Researcher: The target is a CRISPR-associated protein from Bacillota, possibly just one domain of it: MERCFLNHTNHPSDRWGKEQMRAASSYGVVEDLPFPAVLPGWTTEQVDALAAAYAARILDREPAAVLCQGESCYVFSLVTRLKAAGIPVLAACSERRVREREDEAGNIIRESQFCFVQFRGY

The starting design is a 64-residue minibinder: SYSRRRRDAELAALKRVFQRIERRYGAAWSPEKGRRFSAQFAEALRNRDSDRAFDLLLEILAEA

Computed backbone of the complex, before any changes:
Amino acid sequence: MERCFLNHTNHPSDRWGKEQMRAASSYGVVEDLPFPAVLPGWTTEQVDALAAAYAARILDREPAAVLCQGESCYVFSLVTRLKAAGIPVLAACSERRVREREDEAGNIIRESQFCFVQFRGY
Amino acid sequence: SYSRRRRDAELAALKRVFQRIERRYGAAWSPEKGRRFSAQFAEALRNRDSDRAFDLLLEILAEA
């Protein structure tokens, strides 16, 4: 089984910019594992059980690294389990960048977007 | 084999999660619901169907 970079977020990897894809690809083949719904009405124990189930699945895959971002209680429980098993777990760090451009009428247009900066370990 | 051992490890971990859910919530289930969950999960384990076992746990958690 080839080494993979496992994307466990709500952002499918086919929508990533080139810099993020390149950074992820340095770990292995990028594979998506969609982030689950963590319902607001669930108890701590339901959320922890969900994280335990996903940890079992992720450990079976043996990824080189896991990108994990989403609902805080689930993420904390999952990251804690994965790190205890020796799996590198990362978050994507982004910054807001503002660009100015001139349209055909000569107006200055200000646009903002979030741009990938780096992966940072938990 | 390596793949068989990995699948067995995942199934064992999922079984432990099911046992936690049953202990925590099982007393509140109707007898019929409890029998259904146990039978479905046991069948997935017998078939070594980790995808099914995982999906069942998600379903059971949503009903807890």
């Amino acid at each position: 089984m080839e080494r993979c970079f496992l994307n466990h977020t709500n952002h499918p990897s086919d929508r990533w910019g080139k810099e993020q894809m390149r950074a992820a690809s340095s770990y292995g083949v990028v594979e998506d594992l969609p982030f689950p719904a963590v319902l607001p009405g669930w108890t701590t124990e339901q959320v922890d059980a969900l994280a335990a189930a996903y940890a079992a699945r992720i450990l079976d895959r043996e990824p080189a690294a896991v990108l994990c971002q989403g609902e805080s209680c689930y993420v904390f429980s999952l990251v804690t389990r994965l790190k205890a098993a020796g799996i590198p777990v990362l978050a994507a760090c982004s910054e807001r960048r503002v660009r100015e451009r001139e349209d055909e009428a000569g107006n200055i247009i200000r646009e903002s977007q979030f741009c990938f900066v780096q992966f940072r370990g938990y | 084999s390596y793949s068989r051992r990995r699948r067995d490890a995942e199934l064992a971990a999922l079984k432990r999660v099911f046992q936690r859910i049953e202990r925590r919530y099982g007393a509140a289930w109707s007898p019929e619901k409890g029998r259904r969950f146990s039978a479905q999960f046991a069948e997935a384990l017998r078939n070594r169907d980790s995808d099914r076992a995982f999906d069942l746990l998600l379903e059971i958690l949503a009903e807890a």

How does it sit?

Modeller: All structures and outcomes here are computational predictions, with no measurements behind them. The binder lays helices 1 and 3 against a target helix running from Glu45 to Asp60. The target's Ala49, Ala52, Ala53 and Ala56 form a nonpolar middle, flanked by its charged Asp48, Arg57, Asp60 and Glu62. Each mutant is compared with the parent, the best design so far.

Researcher: What does isoleucine in place of the binder's Val17 do?

Modeller: Val17, in helix 1, rests on the target's Ala49 and Ala52. The swap is predicted to be beneficial and is carried forward. Isoleucine also reaches Ala53, its extra carbon probably filling space above these small side chains.

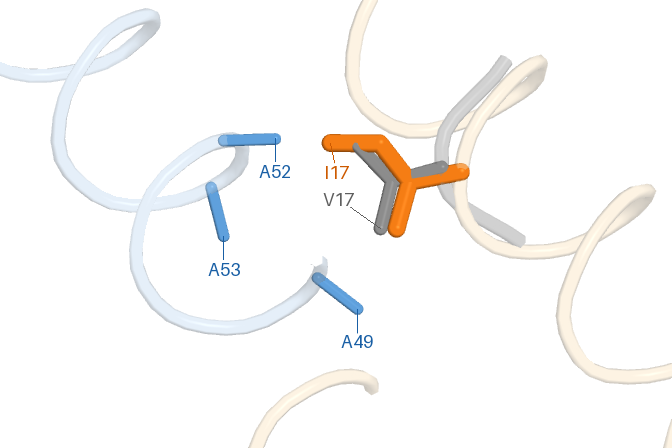
Isoleucine (orange) replaces Val17 (gray) beside the target's Ala49, Ala52 and Ala53 (blue). Here and below, any dashes link polar atoms that lie close in one sampled model; the text goes by what most predictions agree on, which may be fewer bonds.

Researcher: And leucine in place of the binder's Phe54?

Modeller: That helix 3 ring lies against the target's Ala53, Tyr54 and Arg57. The mutant is far inferior by the score, with no reliable placement on the target. Leucine may be unable to span what the broad ring covers.

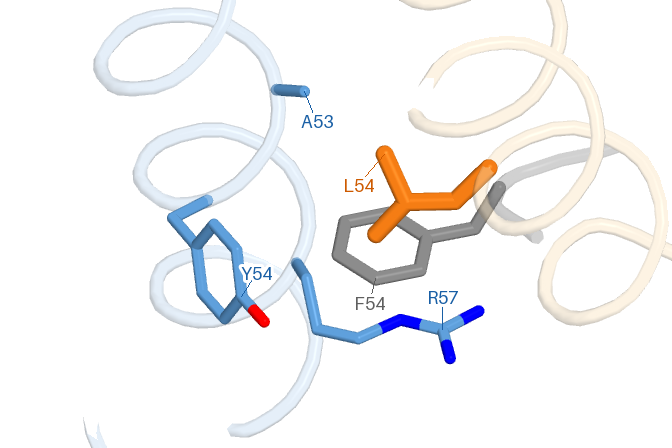
Leucine replaces Phe54, overlaid on the parent's pose, near target Ala53, Tyr54 and Arg57.

Researcher: Proline in place of the binder's Ile17?

Modeller: Ile17 covers the target's Ala49, Ala52 and Ala53. This is expected to hurt badly, and no dependable pose emerges. Proline lacks the backbone hydrogen a helix needs, so it probably distorts helix 1.

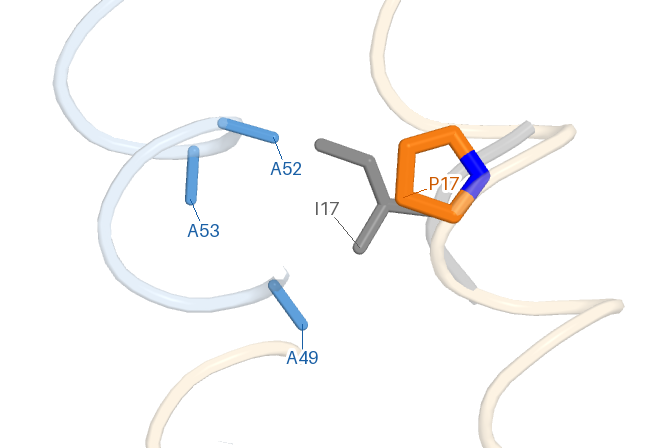
Proline replaces Ile17, overlaid on the parent's pose, near target Ala49, Ala52 and Ala53.

Researcher: What about phenylalanine in place of the binder's Tyr2?

Modeller: Tyr2, in the opening loop, hydrogen-bonds to the target's Glu62. The swap is predicted to be neutral, so tyrosine stays. Without the hydroxyl, no lasting contact remains, which suggests that this peripheral bond contributes little.

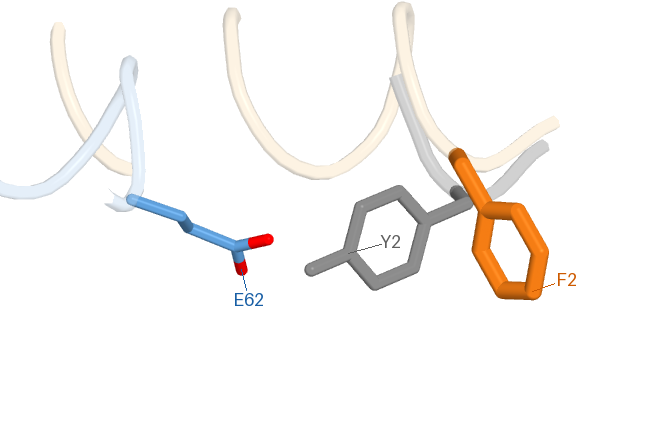
Phenylalanine replaces Tyr2 near target Glu62.

Researcher: Phenylalanine in place of the binder's Glu10?

Modeller: Glu10, in helix 1, touches the target's Ala56, Arg57 and Asp60, forming a salt bridge with the arginine but sitting near the like-charged aspartate. The modelled interface improves, and this mutant becomes the parent. The ring packs against all three. Broader packing and relief of repulsion probably outweigh losing both that bridge and the one from the binder's Asp51 to Arg57.

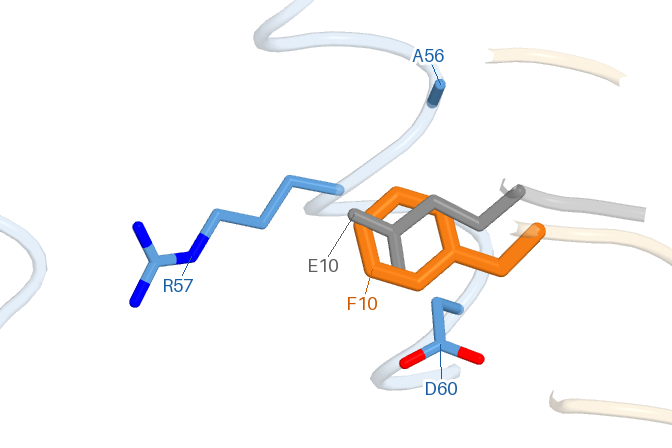
Phenylalanine replaces Glu10 beside target Ala56, Arg57 and Asp60.

Researcher: How does alanine in place of the binder's Arg20 fare?

Modeller: From helix 1, Arg20 forms a salt bridge with the target's Asp48 and leans on Ala49, though near the like-charged Arg81. The swap is predicted to be strongly deleterious. Alanine makes no consistent contact and the binder sits differently, so the arginine probably helps fix its position.

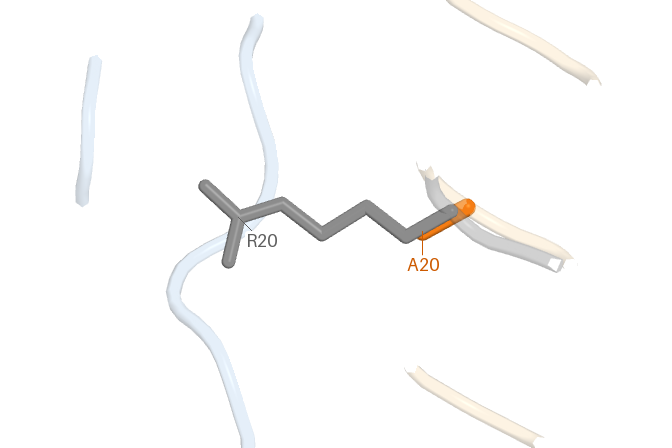
Alanine replaces Arg20, with the parent overlaid on the new pose and no target residue near enough to draw.

Researcher: Leucine in place of the binder's Arg6?

Modeller: Arg6, early in helix 1, hydrogen-bonds to the backbone of the target's Asp60. The mutant is much inferior by the score and has no trustworthy pose. Leucine cannot donate that bond and probably suits this acidic edge poorly.

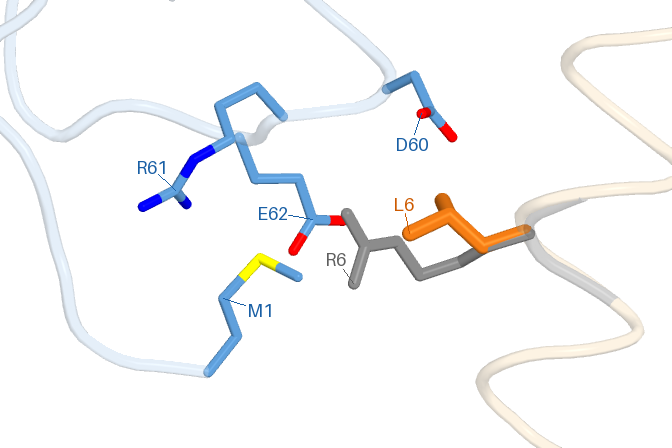
Leucine replaces Arg6, overlaid on the parent's pose, near target Met1, Asp60, Arg61 and Glu62.

Researcher: And leucine in place of the binder's Phe54, now that the parent has Phe10?

Modeller: Phe54 still meets the target's Ala53, Tyr54 and Arg57. Again the swap is expected to hurt greatly, leaving the placement uncertain. The ring at position 10 apparently cannot substitute for this one.

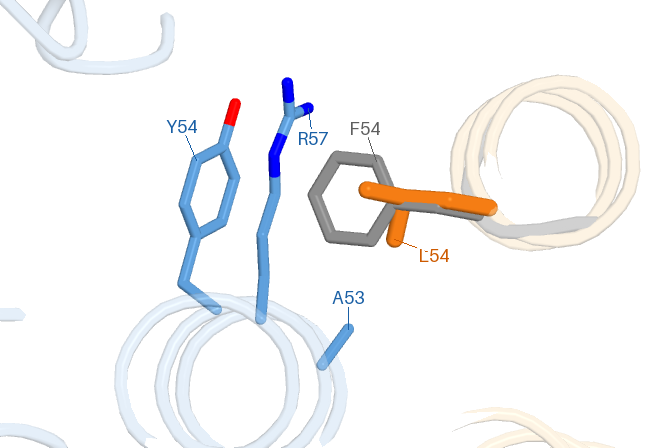
Leucine replaces Phe54, overlaid on the parent's pose, beside target Ala53, Tyr54 and Arg57.

Researcher: Leucine in place of the binder's Ile17?

Modeller: In this parent, Ile17 sits on the target's Ala52 and Ala53. The modelled interface deteriorates. Leucine touches the same pair, while the binder's Tyr25 loses its packing against the target's Gln46. Isoleucine's branching near the backbone may fit better, though the contacts don't settle it.

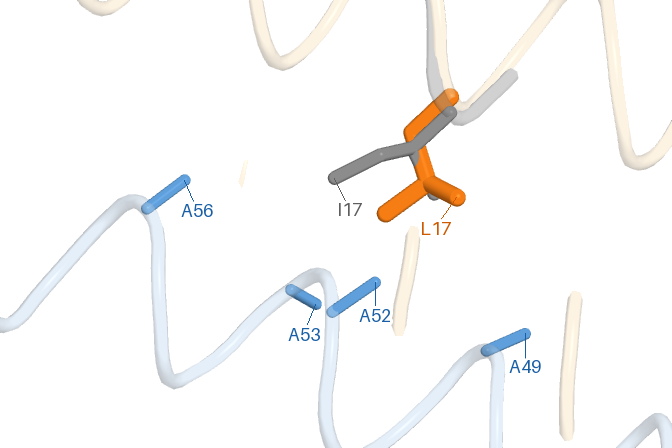
Leucine replaces Ile17 near target Ala49, Ala52, Ala53 and Ala56.

Researcher: What happens with histidine in place of the binder's Phe10?

Modeller: Phe10 covers the target's Ala56, Arg57 and Asp60. Histidine is predicted to be deleterious. It keeps Ala56 and Asp60 but loses Arg57, perhaps because a smaller, more polar ring packs less well along arginine.

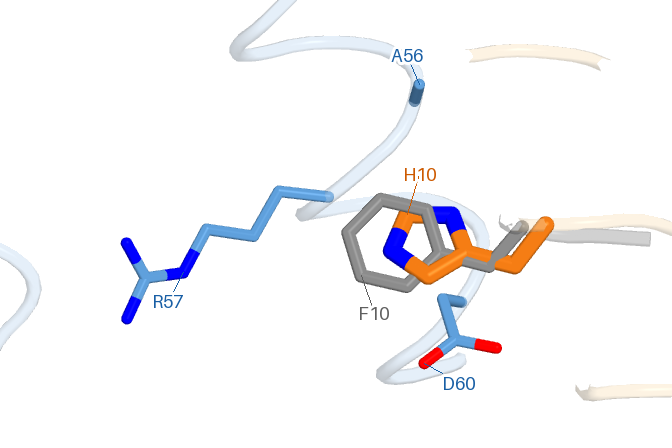
Histidine replaces Phe10 near target Ala56, Arg57 and Asp60.

Researcher: Phenylalanine in place of the binder's Ala62?

Modeller: Ala62, near the end of helix 3, just grazes the target's Trp42. The mutant is about level by the score and is not kept. The ring reaches the target's Ala37, Leu39 and Trp42, but the binder's Leu61 loses its backbone hydrogen bond to Gln46 of the target. Gain and loss may cancel.

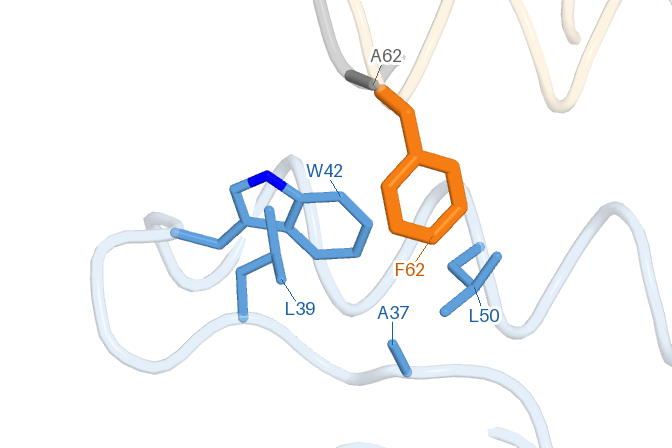
Phenylalanine replaces Ala62 near target Ala37, Leu39, Trp42 and Leu50.

Researcher: Aspartate in place of the binder's Arg6?

Modeller: Arg6 supplies the bond to the target's Asp60 backbone. The swap is expected to hurt. Aspartate loses that bond and puts negative charge near the target's Glu62. As with leucine, removing a long, positive donor is probably the cost, though leucine's penalty is larger for reasons the contacts don't reveal.

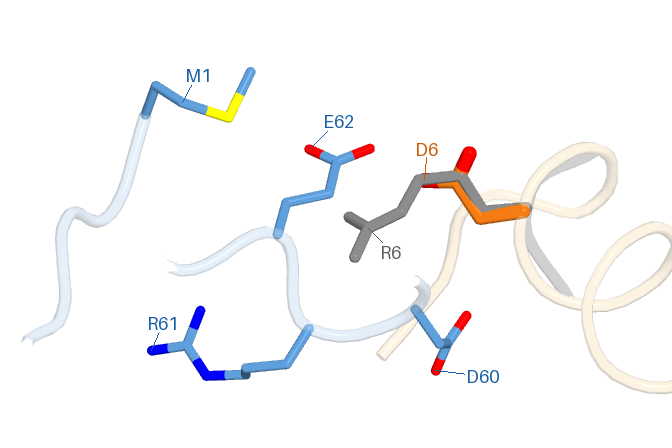
Aspartate replaces Arg6 near target Met1, Asp60, Arg61 and Glu62.

Researcher: Isoleucine in place of the binder's Ser1?

Modeller: This terminal serine has no regular partner on the target. The swap is predicted to be neutral, and the parent stands. Isoleucine only brushes the target's Met1, probably too lightly to matter.

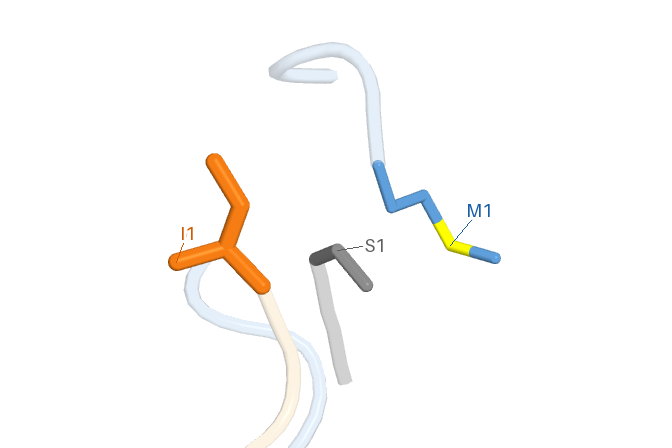
Isoleucine replaces Ser1 near target Met1.

Researcher: How about isoleucine in place of the binder's Leu61?

Modeller: Leu61, in helix 3, packs against the target's Ala49 and Leu50, with a backbone hydrogen bond to Gln46. The mutant is superior by the score and becomes the parent. Isoleucine keeps the bond and Ala49, trading Leu50 for packing on Gln46. The binder's Ile21, Asp51 and Ala62 also engage the target's Ala49, Arg57 and Trp42 respectively, suggesting that both helices seat better.

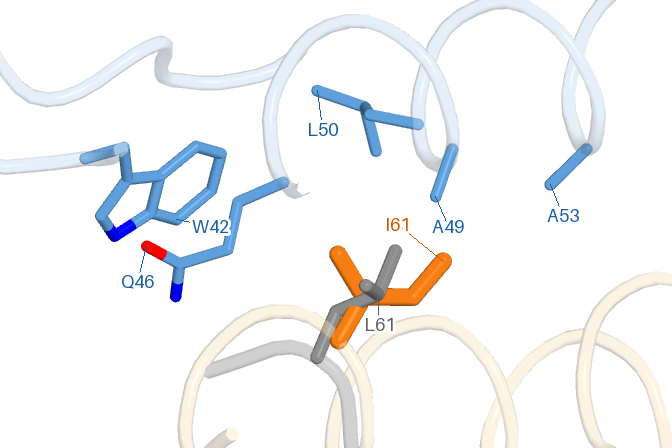
Isoleucine replaces Leu61 near target Trp42, Gln46, Ala49, Leu50 and Ala53.

Researcher: Methionine in place of the binder's Tyr25?

Modeller: Tyr25, late in helix 1, hydrogen-bonds to the target's Thr43 and lies against Glu45 and Gln46. The swap is expected to make little difference, so tyrosine remains. Methionine keeps only Glu45. Meanwhile the binder's Ile61 gains the target's Trp42 and its Ile17 loses the target's Ala53. The Thr43 bond seems dispensable.

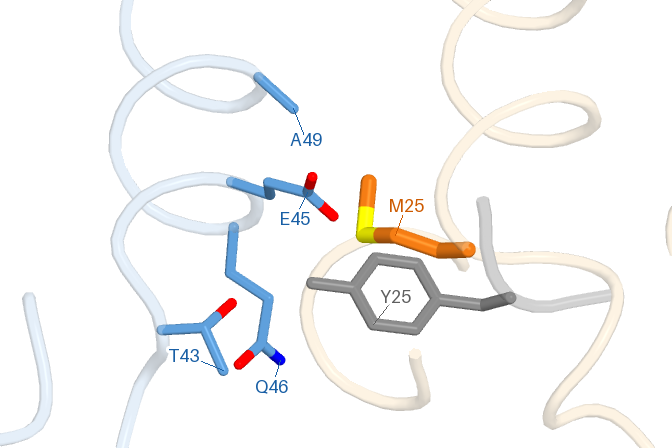
Methionine replaces Tyr25 near target Thr43, Glu45, Gln46 and Ala49.

Researcher: Glutamine in place of the binder's Ala62?

Modeller: Ala62 now rests against the target's Trp42. The modelled interface neither improves nor deteriorates appreciably, and alanine stays. Glutamine also meets Trp42, and the binder's Ile61 picks up the target's Leu50. This edge position seems to have room for varied side chains.

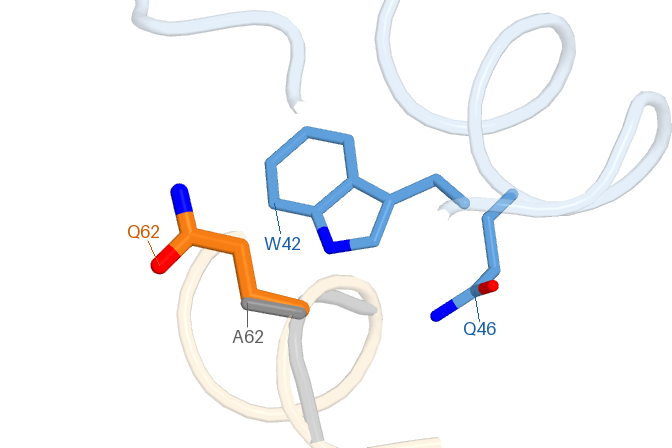
Glutamine replaces Ala62 near target Trp42 and Gln46.

Researcher: Phenylalanine in place of the binder's Leu57?

Modeller: Leu57, in helix 3, makes only glancing contact with the target's Ala53. The swap is predicted to be severely deleterious. The ring does pack on Ala53, and a little contact is gained elsewhere, while the binder's Ala62 loses the target's Trp42. The contacts don't explain so large a drop, but the ring may crowd the binder's own helices.

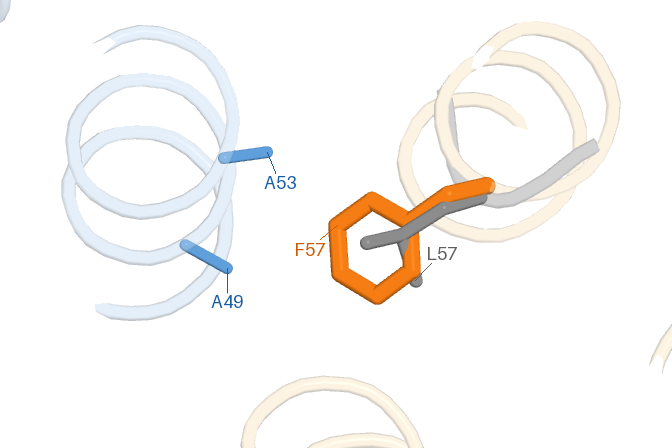
Phenylalanine replaces Leu57 near target Ala49 and Ala53.

Researcher: Asparagine in place of the binder's Leu58?

Modeller: Leu58, also in helix 3, lies against the target's Tyr54. The modelled interface deteriorates sharply. The pose changes, and asparagine meets Ala53 instead. A short polar side chain is probably a poor replacement for leucine against that ring.

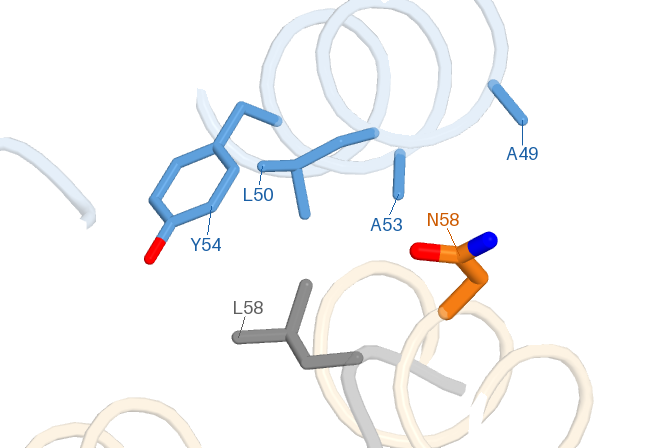
Asparagine replaces Leu58 near target Ala49, Leu50, Ala53 and Tyr54.

Researcher: Glutamine in place of the binder's Asp51?

Modeller: Asp51, early in helix 3, forms a salt bridge with the target's Arg57. The swap is predicted to be neutral and is not adopted. Glutamine hydrogen-bonds to Arg57, so an uncharged partner may suffice. The binder's Arg6 also loses its bond to the target's Asp60, hinting that arginine matters there for more than that bond.

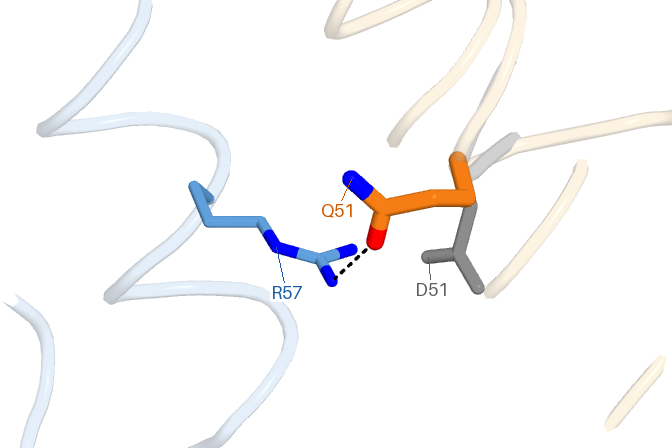
Glutamine replaces Asp51 beside target Arg57.

Researcher: Which design is best overall?

Modeller: The one carrying Phe10, Ile17 and Ile61, which is far superior to the start by the score and has a confidently predicted interface: SYSRRRRDAFLAALKRIFQRIERRYGAAWSPEKGRRFSAQFAEALRNRDSDRAFDLLLEIIAEA

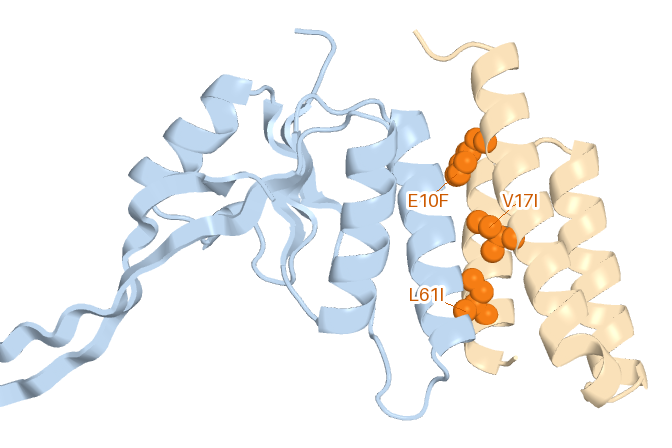
The final complex shows the target in pale blue, the binder in pale orange and the changed side chains as orange spheres.

Researcher: So what does this target want from a binder?

Modeller: The predictions favor well-fitted nonpolar side chains along its alanine-rich helix. That means isoleucine at binder position 17 over the target's Ala52 and Ala53, and at 61 against its Gln46 and Ala49. Phenylalanines at 10 and 54 pack against the target's Arg57, and leucine at 58 meets its Tyr54. At the edges, arginine is favored at 20, opposite the target's Asp48, and at 6, near its Asp60 and Glu62.

Binder positions 1, 2, 25, 51 and 62 tolerate the swaps tried without predicted gain. The predictions argue against replacing either arginine, smaller side chains at 10 or 54, proline or leucine at 17, a bulky ring at 57 and a short polar residue at 58.